Biochemist: What surface does this 69-residue minibinder cover on its target, the LOB domain of Arabidopsis thaliana LOB domain-containing protein 22?

The target sequence is QACAACKYQRRKCAPDCLLAPYFPHDRHRQFLNAHKLFGVSNITKIIKSLTPPEKDAAMHTIMFQSDARANDPVDGCYGIIKKLQYQIEYTRNELEIVLQQL

The starting binder is SGEARVREIKAELYVIFGRLDYLLDQLESRLNMLAFLRGGKFTPKEKKIMEKIEEIREELEKIKEEVKQ

Modelled complex:
Amino acid sequence: QACAACKYQRRKCAPDCLLAPYFPHDRHRQFLNAHKLFGVSNITKIIKSLTPPEKDAAMHTIMFQSDARANDPVDGCYGIIKKLQYQIEYTRNELEIVLQQL
Amino acid sequence: SGEARVREIKAELYVIFGRLDYLLDQLESRLNMLAFLRGGKFTPKEKKIMEKIEEIREELEKIKEEVKQ
């Protein structure tokens, strides 16, 4: 079957497709996330001349950033960081209260 | 006991510290890789995110020292 990228672009998926290893036919959502943030033609341009280990690293990064943005599209990874900062402050305040009661 | 509760809360904080350290390291590594793949320069938005990561690291280290006491 055509990979998610080739299916989206309405083209035949060759055996040597650059994107097929990263966006198999059942990863349509993951492909769309990457397409929205980077664009499929830009992704292809980025990875075209990379060695296989460099391709894997680049695609892992692209997919991580794309999925993070999709889960919090206004403030992607920053929203998760802010949540953890709030958890630290809450728990620090709890610690202070208990220490004052010793 | 109050001492047991202190240990429980510190254990919670150590877990959250580790999670934030890990996330900050992962984000920085990925921003560096994106910059490398785009010719070695951060976009203005990426540069602001990198600066914020460093600010958060500095504050986190101060909090870790407070909790260690």

Structural biologist: A long helical surface, with nonpolar side chains among polar and charged ones. All structures and binding effects here are computer predictions, not measurements.

Biochemist: Call the best design so far the reference. What does the first step, G2L/L27Q/S29F/L37I, do?

Structural biologist: It ranks far higher and becomes the reference. The start has no reliably modelled placement. Now Leu2 meets target Gln101 and Leu102, while Gln27 hydrogen-bonds to target Gln65 and touches Cys77. Phe29 covers target Ala57, Ala58 and Thr61, and Ile37 rests against target Asn42, Lys45 and Ile46. Added nonpolar surface plausibly anchors the binder's first helix, but no replacement can be credited alone.

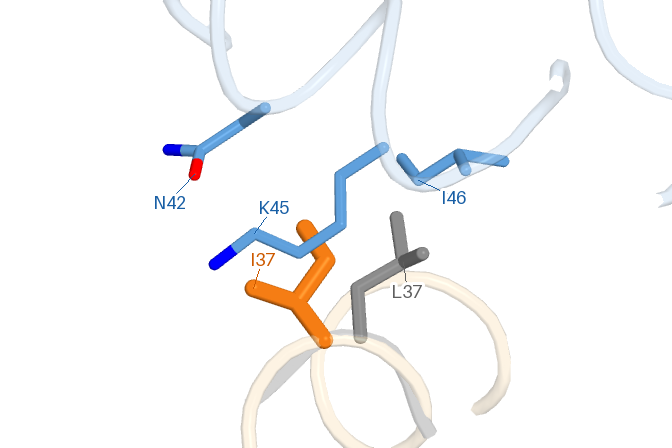
L37I beside target Asn42, Lys45 and Ile46 (blue), with the old binder overlaid on the new pose, old side chain gray and new orange. Each close-up shows one of several predicted models, with close polar atoms joined by dashes; some don't hold up in repeat predictions, and the text doesn't count them.

Biochemist: And R30F?

Structural biologist: It is predicted to boost binding and is kept. Arg30 lies against target Phe38 and Gln65, close to the positive Arg69. Phe30 retains the first two and adds target Leu37. An uncharged ring probably suits this partly oily patch while relieving repulsion.

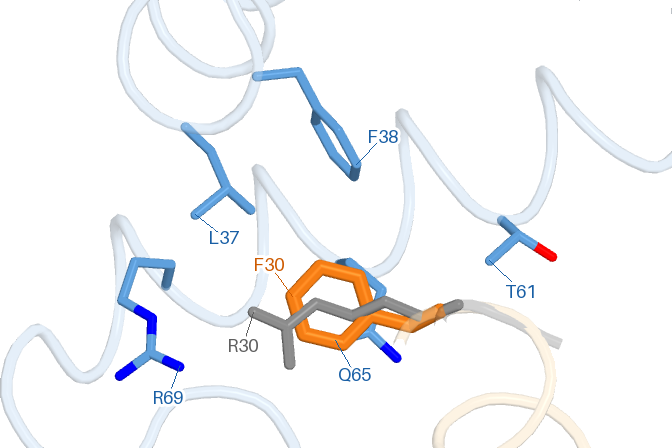
R30F with target Leu37, Phe38, Thr61, Gln65 and Arg69.

Biochemist: What about V6I/L23V?

Structural biologist: It ranks about level, and ties are not carried forward. The larger Ile6 adds target Val98 and Leu102 to Leu95 and Leu99. Val23, though shorter than leucine, still reaches target Phe64, Ile80, Ile81 and Leu84.

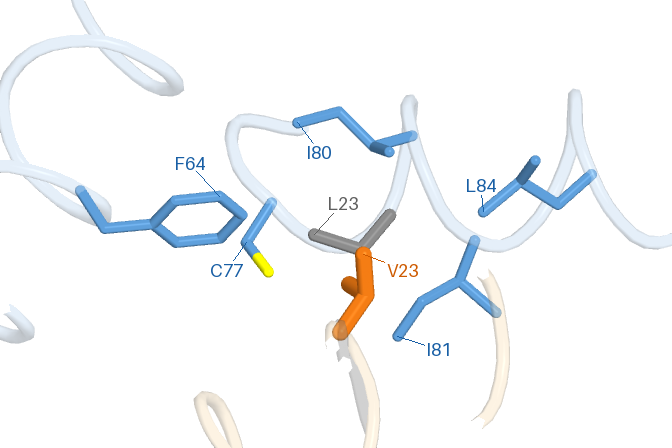
L23V with target Phe64, Cys77, Ile80, Ile81 and Leu84.

Biochemist: And R5K/V6I/I16L/L23V?

Structural biologist: Again, little predicted change. Lys5 loses arginine's salt bridge to target Glu94, and Leu16 and Val23 both lose target Leu84, while Ile6 extends its reach as before. Gains and losses may cancel, or each may matter little.

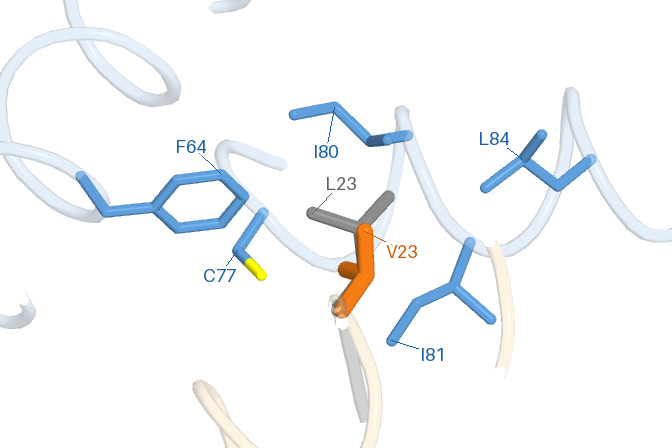
L23V amid target Phe64, Ile80, Ile81 and Leu84.

Biochemist: How does R19K/F29M fare?

Structural biologist: It ranks slightly better and becomes the reference. Lys19 settles against target Leu84, which arginine only grazes. Met29 keeps target Thr61 but gives up the ring's contact with Ala58. These unbranched chains may fit more easily, though their effects cannot be separated.

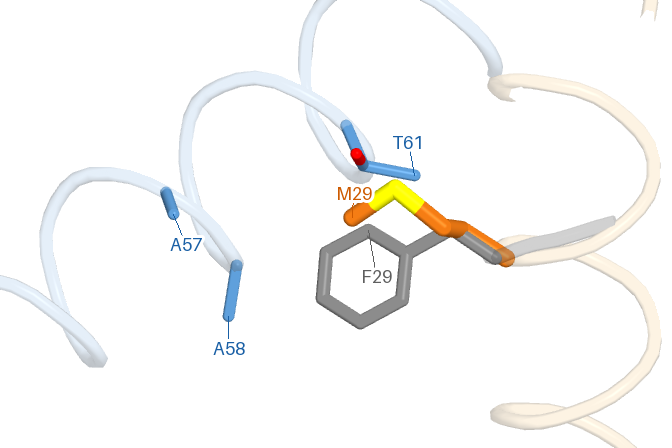
F29M with target Ala57, Ala58 and Thr61.

Biochemist: What comes of V6I/E12K?

Structural biologist: The ranking hardly moves. Ile6 adds target Leu102. Lys12 turns glutamate's like-charge pairing with target Glu94 into a salt bridge but loses Thr91, which may offset the attraction.

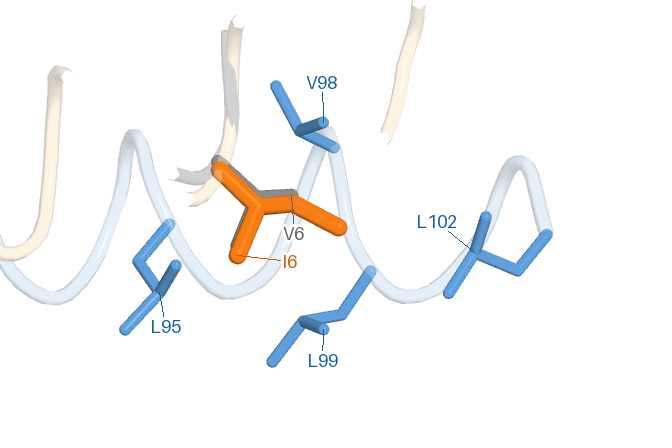
V6I with target Leu95, Val98, Leu99 and Leu102.

Biochemist: And L23V alone?

Structural biologist: It is expected neither to help nor to hurt. Valine loses target Cys77 but keeps the other nonpolar neighbours, so leucine's extra length seems dispensable.

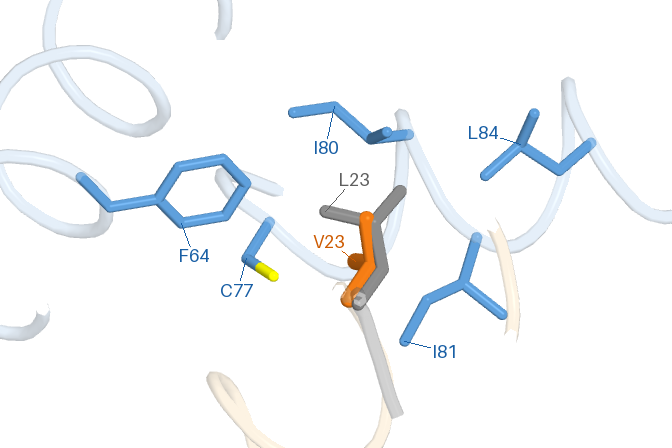
L23V near target Phe64, Cys77, Ile80, Ile81 and Leu84.

Biochemist: What does F36Y do?

Structural biologist: Predicted binding stays similar. Either ring lies against target Lys45 and Ile46, and the added hydroxyl finds no hydrogen-bond partner on the target.

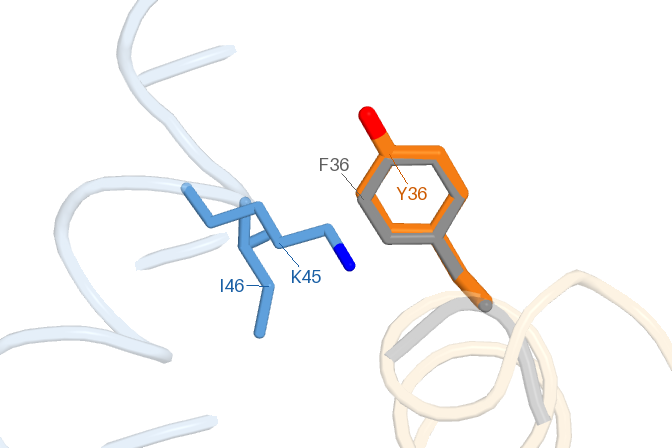
F36Y with target Lys45 and Ile46.

Biochemist: How about L24Q?

Structural biologist: It ranks alongside the reference. Leu24 touches target Ile81, whereas the polar glutamine makes no lasting contact, suggesting that this position contributes little.

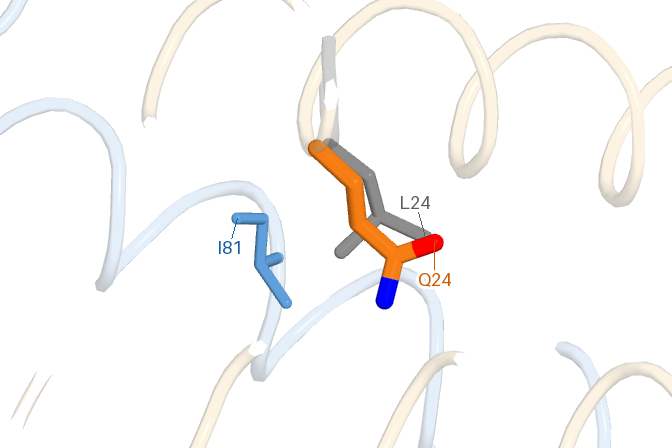
L24Q with target Ile81.

Biochemist: And Q27L?

Structural biologist: Restoring the starting leucine is predicted to be neutral. Both side chains rest on target Ile81, so glutamine appears unnecessary in this background.

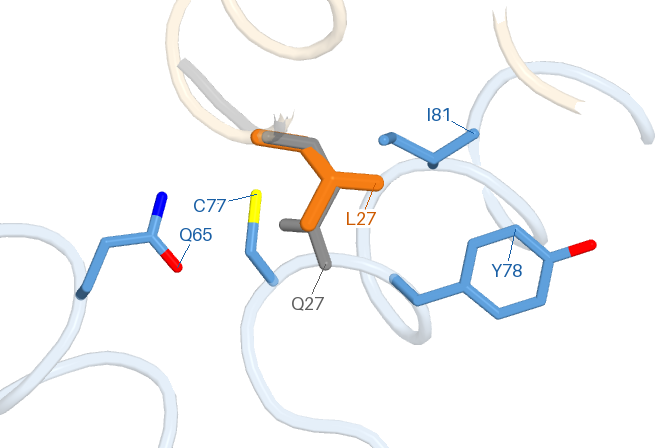
Q27L with target Gln65, Cys77, Tyr78 and Ile81.

Biochemist: What happens with G18P/M29L?

Structural biologist: This step ranks about the same. Neither glycine nor proline at binder position 18 steadily touches the target, and Leu29 only brushes target Thr61, where methionine sits closer. Proline usually strains a helix; the contacts don't explain why it is tolerated.

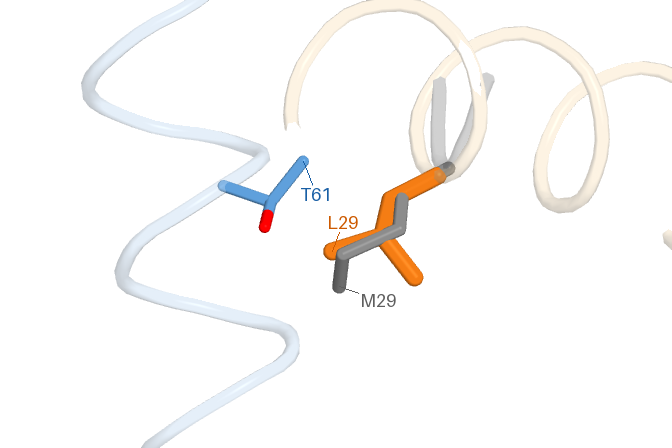
M29L with target Thr61.

Biochemist: And E3K/I16L?

Structural biologist: No appreciable effect is expected. Lys3 loosens glutamate's contact with target Leu102. Leu16 meets target Leu84, Gln87 and Ile88 just as isoleucine does, consistent with their similar size and oiliness.

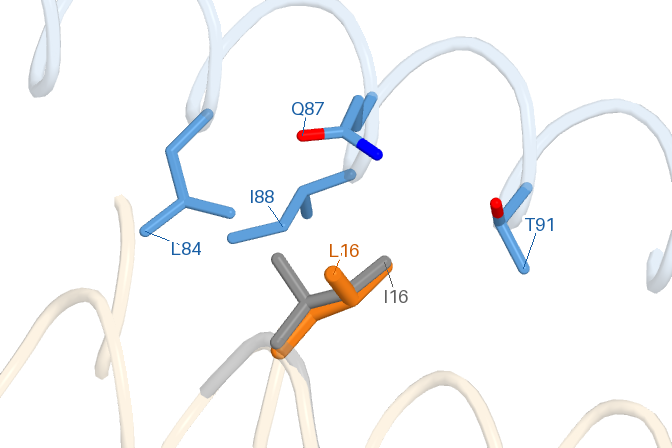
I16L with target Leu84, Gln87, Ile88 and Thr91.

Biochemist: How does Q26H/I37M/I56Y/E66S fare?

Structural biologist: It is predicted to bind far more weakly and is dropped. His26 keeps a hydrogen bond to target Thr61 and adds one to His60, but loses glutamine's contact with target Phe64 and the backbone hydrogen bond with Gln65. Met37 gains target Phe38 but loses the backbone hydrogen bond with Lys45. On the binder's second helix, Tyr56 keeps target Gln85, adds Ile81 and hydrogen-bonds to Tyr78, while Ser66 forfeits glutamate's salt bridge to target Arg92. The lost polar links or the added bulk could be responsible, but no replacement is isolated.

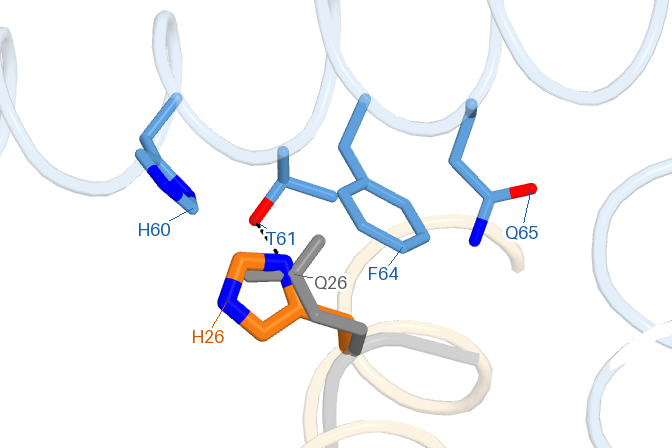
Q26H with target His60, Thr61, Phe64 and Gln65.

Biochemist: What about F36W?

Structural biologist: It roughly ties with the reference. The larger ring meets the same target residues, Lys45 and Ile46, so extra aromatic area apparently buys nothing.

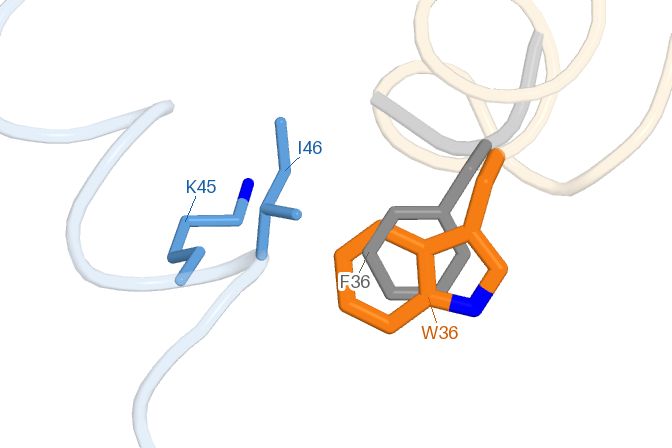
F36W with target Lys45 and Ile46.

Biochemist: And I37L/I63T?

Structural biologist: The prediction is essentially unchanged. Leu37 stays against target Asn42, Lys45 and Ile46 without the backbone hydrogen bond, so that bond seems optional. The smaller, more polar Thr63 keeps target Arg92 but loses Ile88.

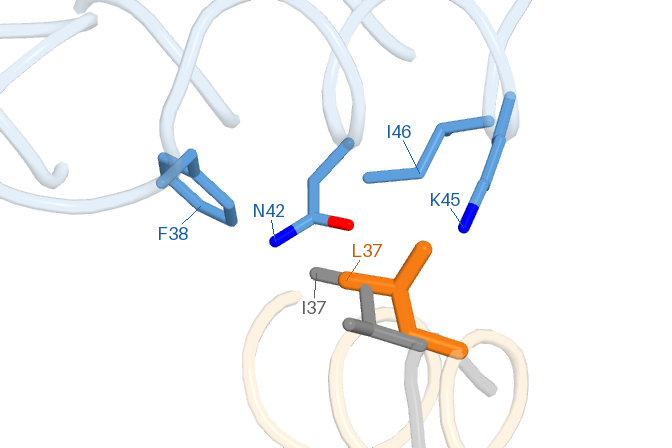
I37L with target Phe38, Asn42, Lys45 and Ile46.

Biochemist: What does I16L/L23A/Q26E/I63T do?

Structural biologist: It ranks about even. Ala23 retains only target Ile81 from leucine's cluster, Leu16 loses target Leu84, and Thr63 merely skims target Ile88 and Arg92. Glu26 preserves glutamine's contacts. New packing elsewhere, including binder Leu20 on target Ile88, may compensate.

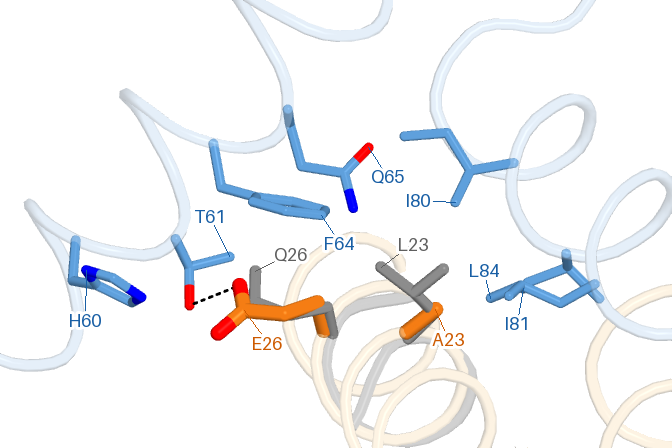
Q26E and L23A with target Thr61, Phe64, Gln65, Ile81 and Leu84.

Biochemist: How about K52D?

Structural biologist: Predicted binding holds steady. Lys52 leans on target Tyr78; aspartate hydrogen-bonds to it and forms a salt bridge with target Lys82. Such pairs compete with water, perhaps leaving little net benefit.

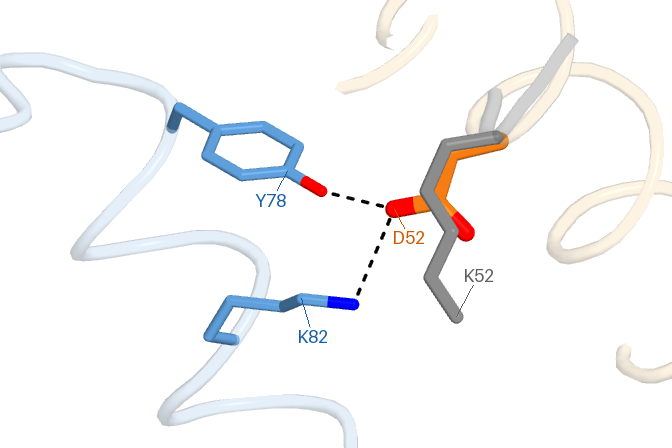
K52D with target Tyr78 and Lys82.

Biochemist: And Q26E alone?

Structural biologist: It ranks much like the reference. Glutamate loses target Phe64 but keeps the hydrogen bond to Thr61 and the backbone one with Gln65. Its glutamine-like shape may matter more than its charge.

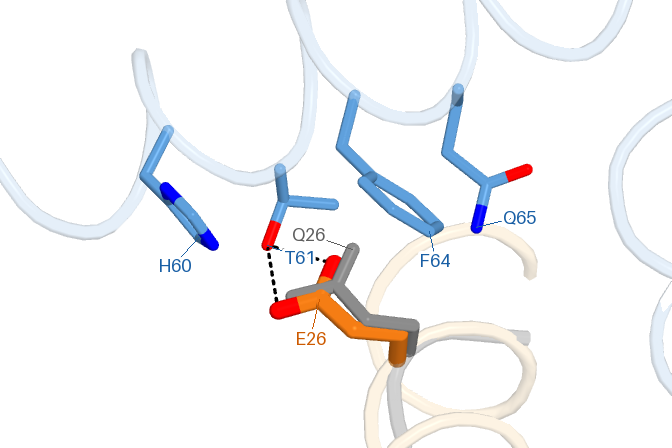
Q26E with target His60, Thr61, Phe64 and Gln65.

Biochemist: What comes of E12T/L20I/L23W/K52M?

Structural biologist: No clear shift is predicted. Thr12 keeps target Thr91 and removes the negative charge near Glu94. Ile20 retains target Ile81 and Leu84, and Met52 retains target Tyr78. Trp23 trades target Leu84 for Tyr78 and hydrogen-bonds to the backbone of Cys77, suggesting that this patch accepts bulk without rewarding it.

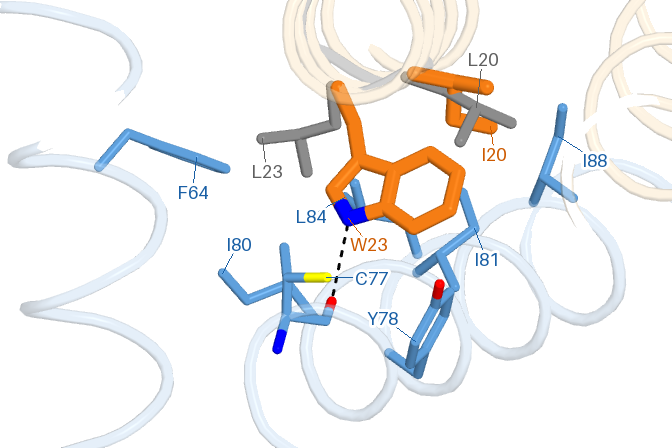
L23W and L20I with target Phe64, Cys77, Tyr78, Ile81 and Leu84.

Biochemist: Which design is best overall?

Structural biologist: The reference reached with R19K/F29M, which ranks far higher than the start and differs from it by G2L/R19K/L27Q/S29M/R30F/L37I.

Its sequence is SLEARVREIKAELYVIFGKLDYLLDQQEMFLNMLAFIRGGKFTPKEKKIMEKIEEIREELEKIKEEVKQ

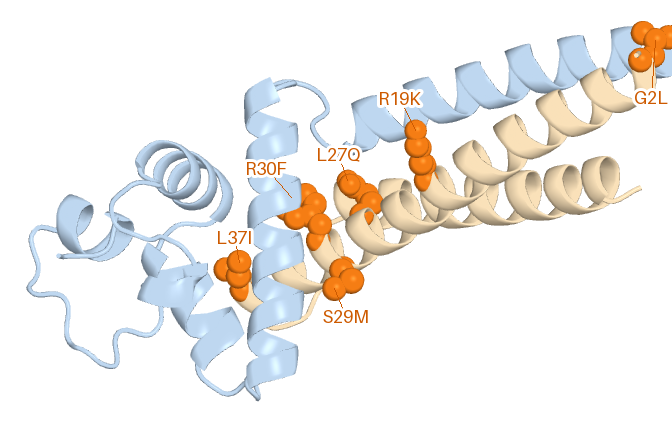
The final complex, target pale blue and binder pale orange, with side chains that differ from the start as orange spheres.

Biochemist: So what does this target want from a binder?

Structural biologist: The predictions favor a long helix with a mostly nonpolar face. Binder Leu2, Val6 and Ile9 cover the target from Leu95 to Leu102; binder Leu13, Ile16, Leu20 and Leu23 follow target Ile81, Leu84 and Ile88; and binder Phe30, Met33, Phe36 and Ile37 cover the region around target Phe38 and Ile46. The clearest single preference is phenylalanine over arginine at binder position 30, near target Arg69. Binder Lys19 and Met29 together are slightly favored, while positions 23 and 36 tolerate varied nonpolar and aromatic side chains, respectively.

For polar links, the models support glutamine or glutamate at binder position 26, bonding to target Thr61, and the best design pairs binder Glu66 with target Arg92. New salt bridges bring no evident gain. The predictions argue against a positive charge at binder position 30 and against Q26H/I37M/I56Y/E66S as a combination.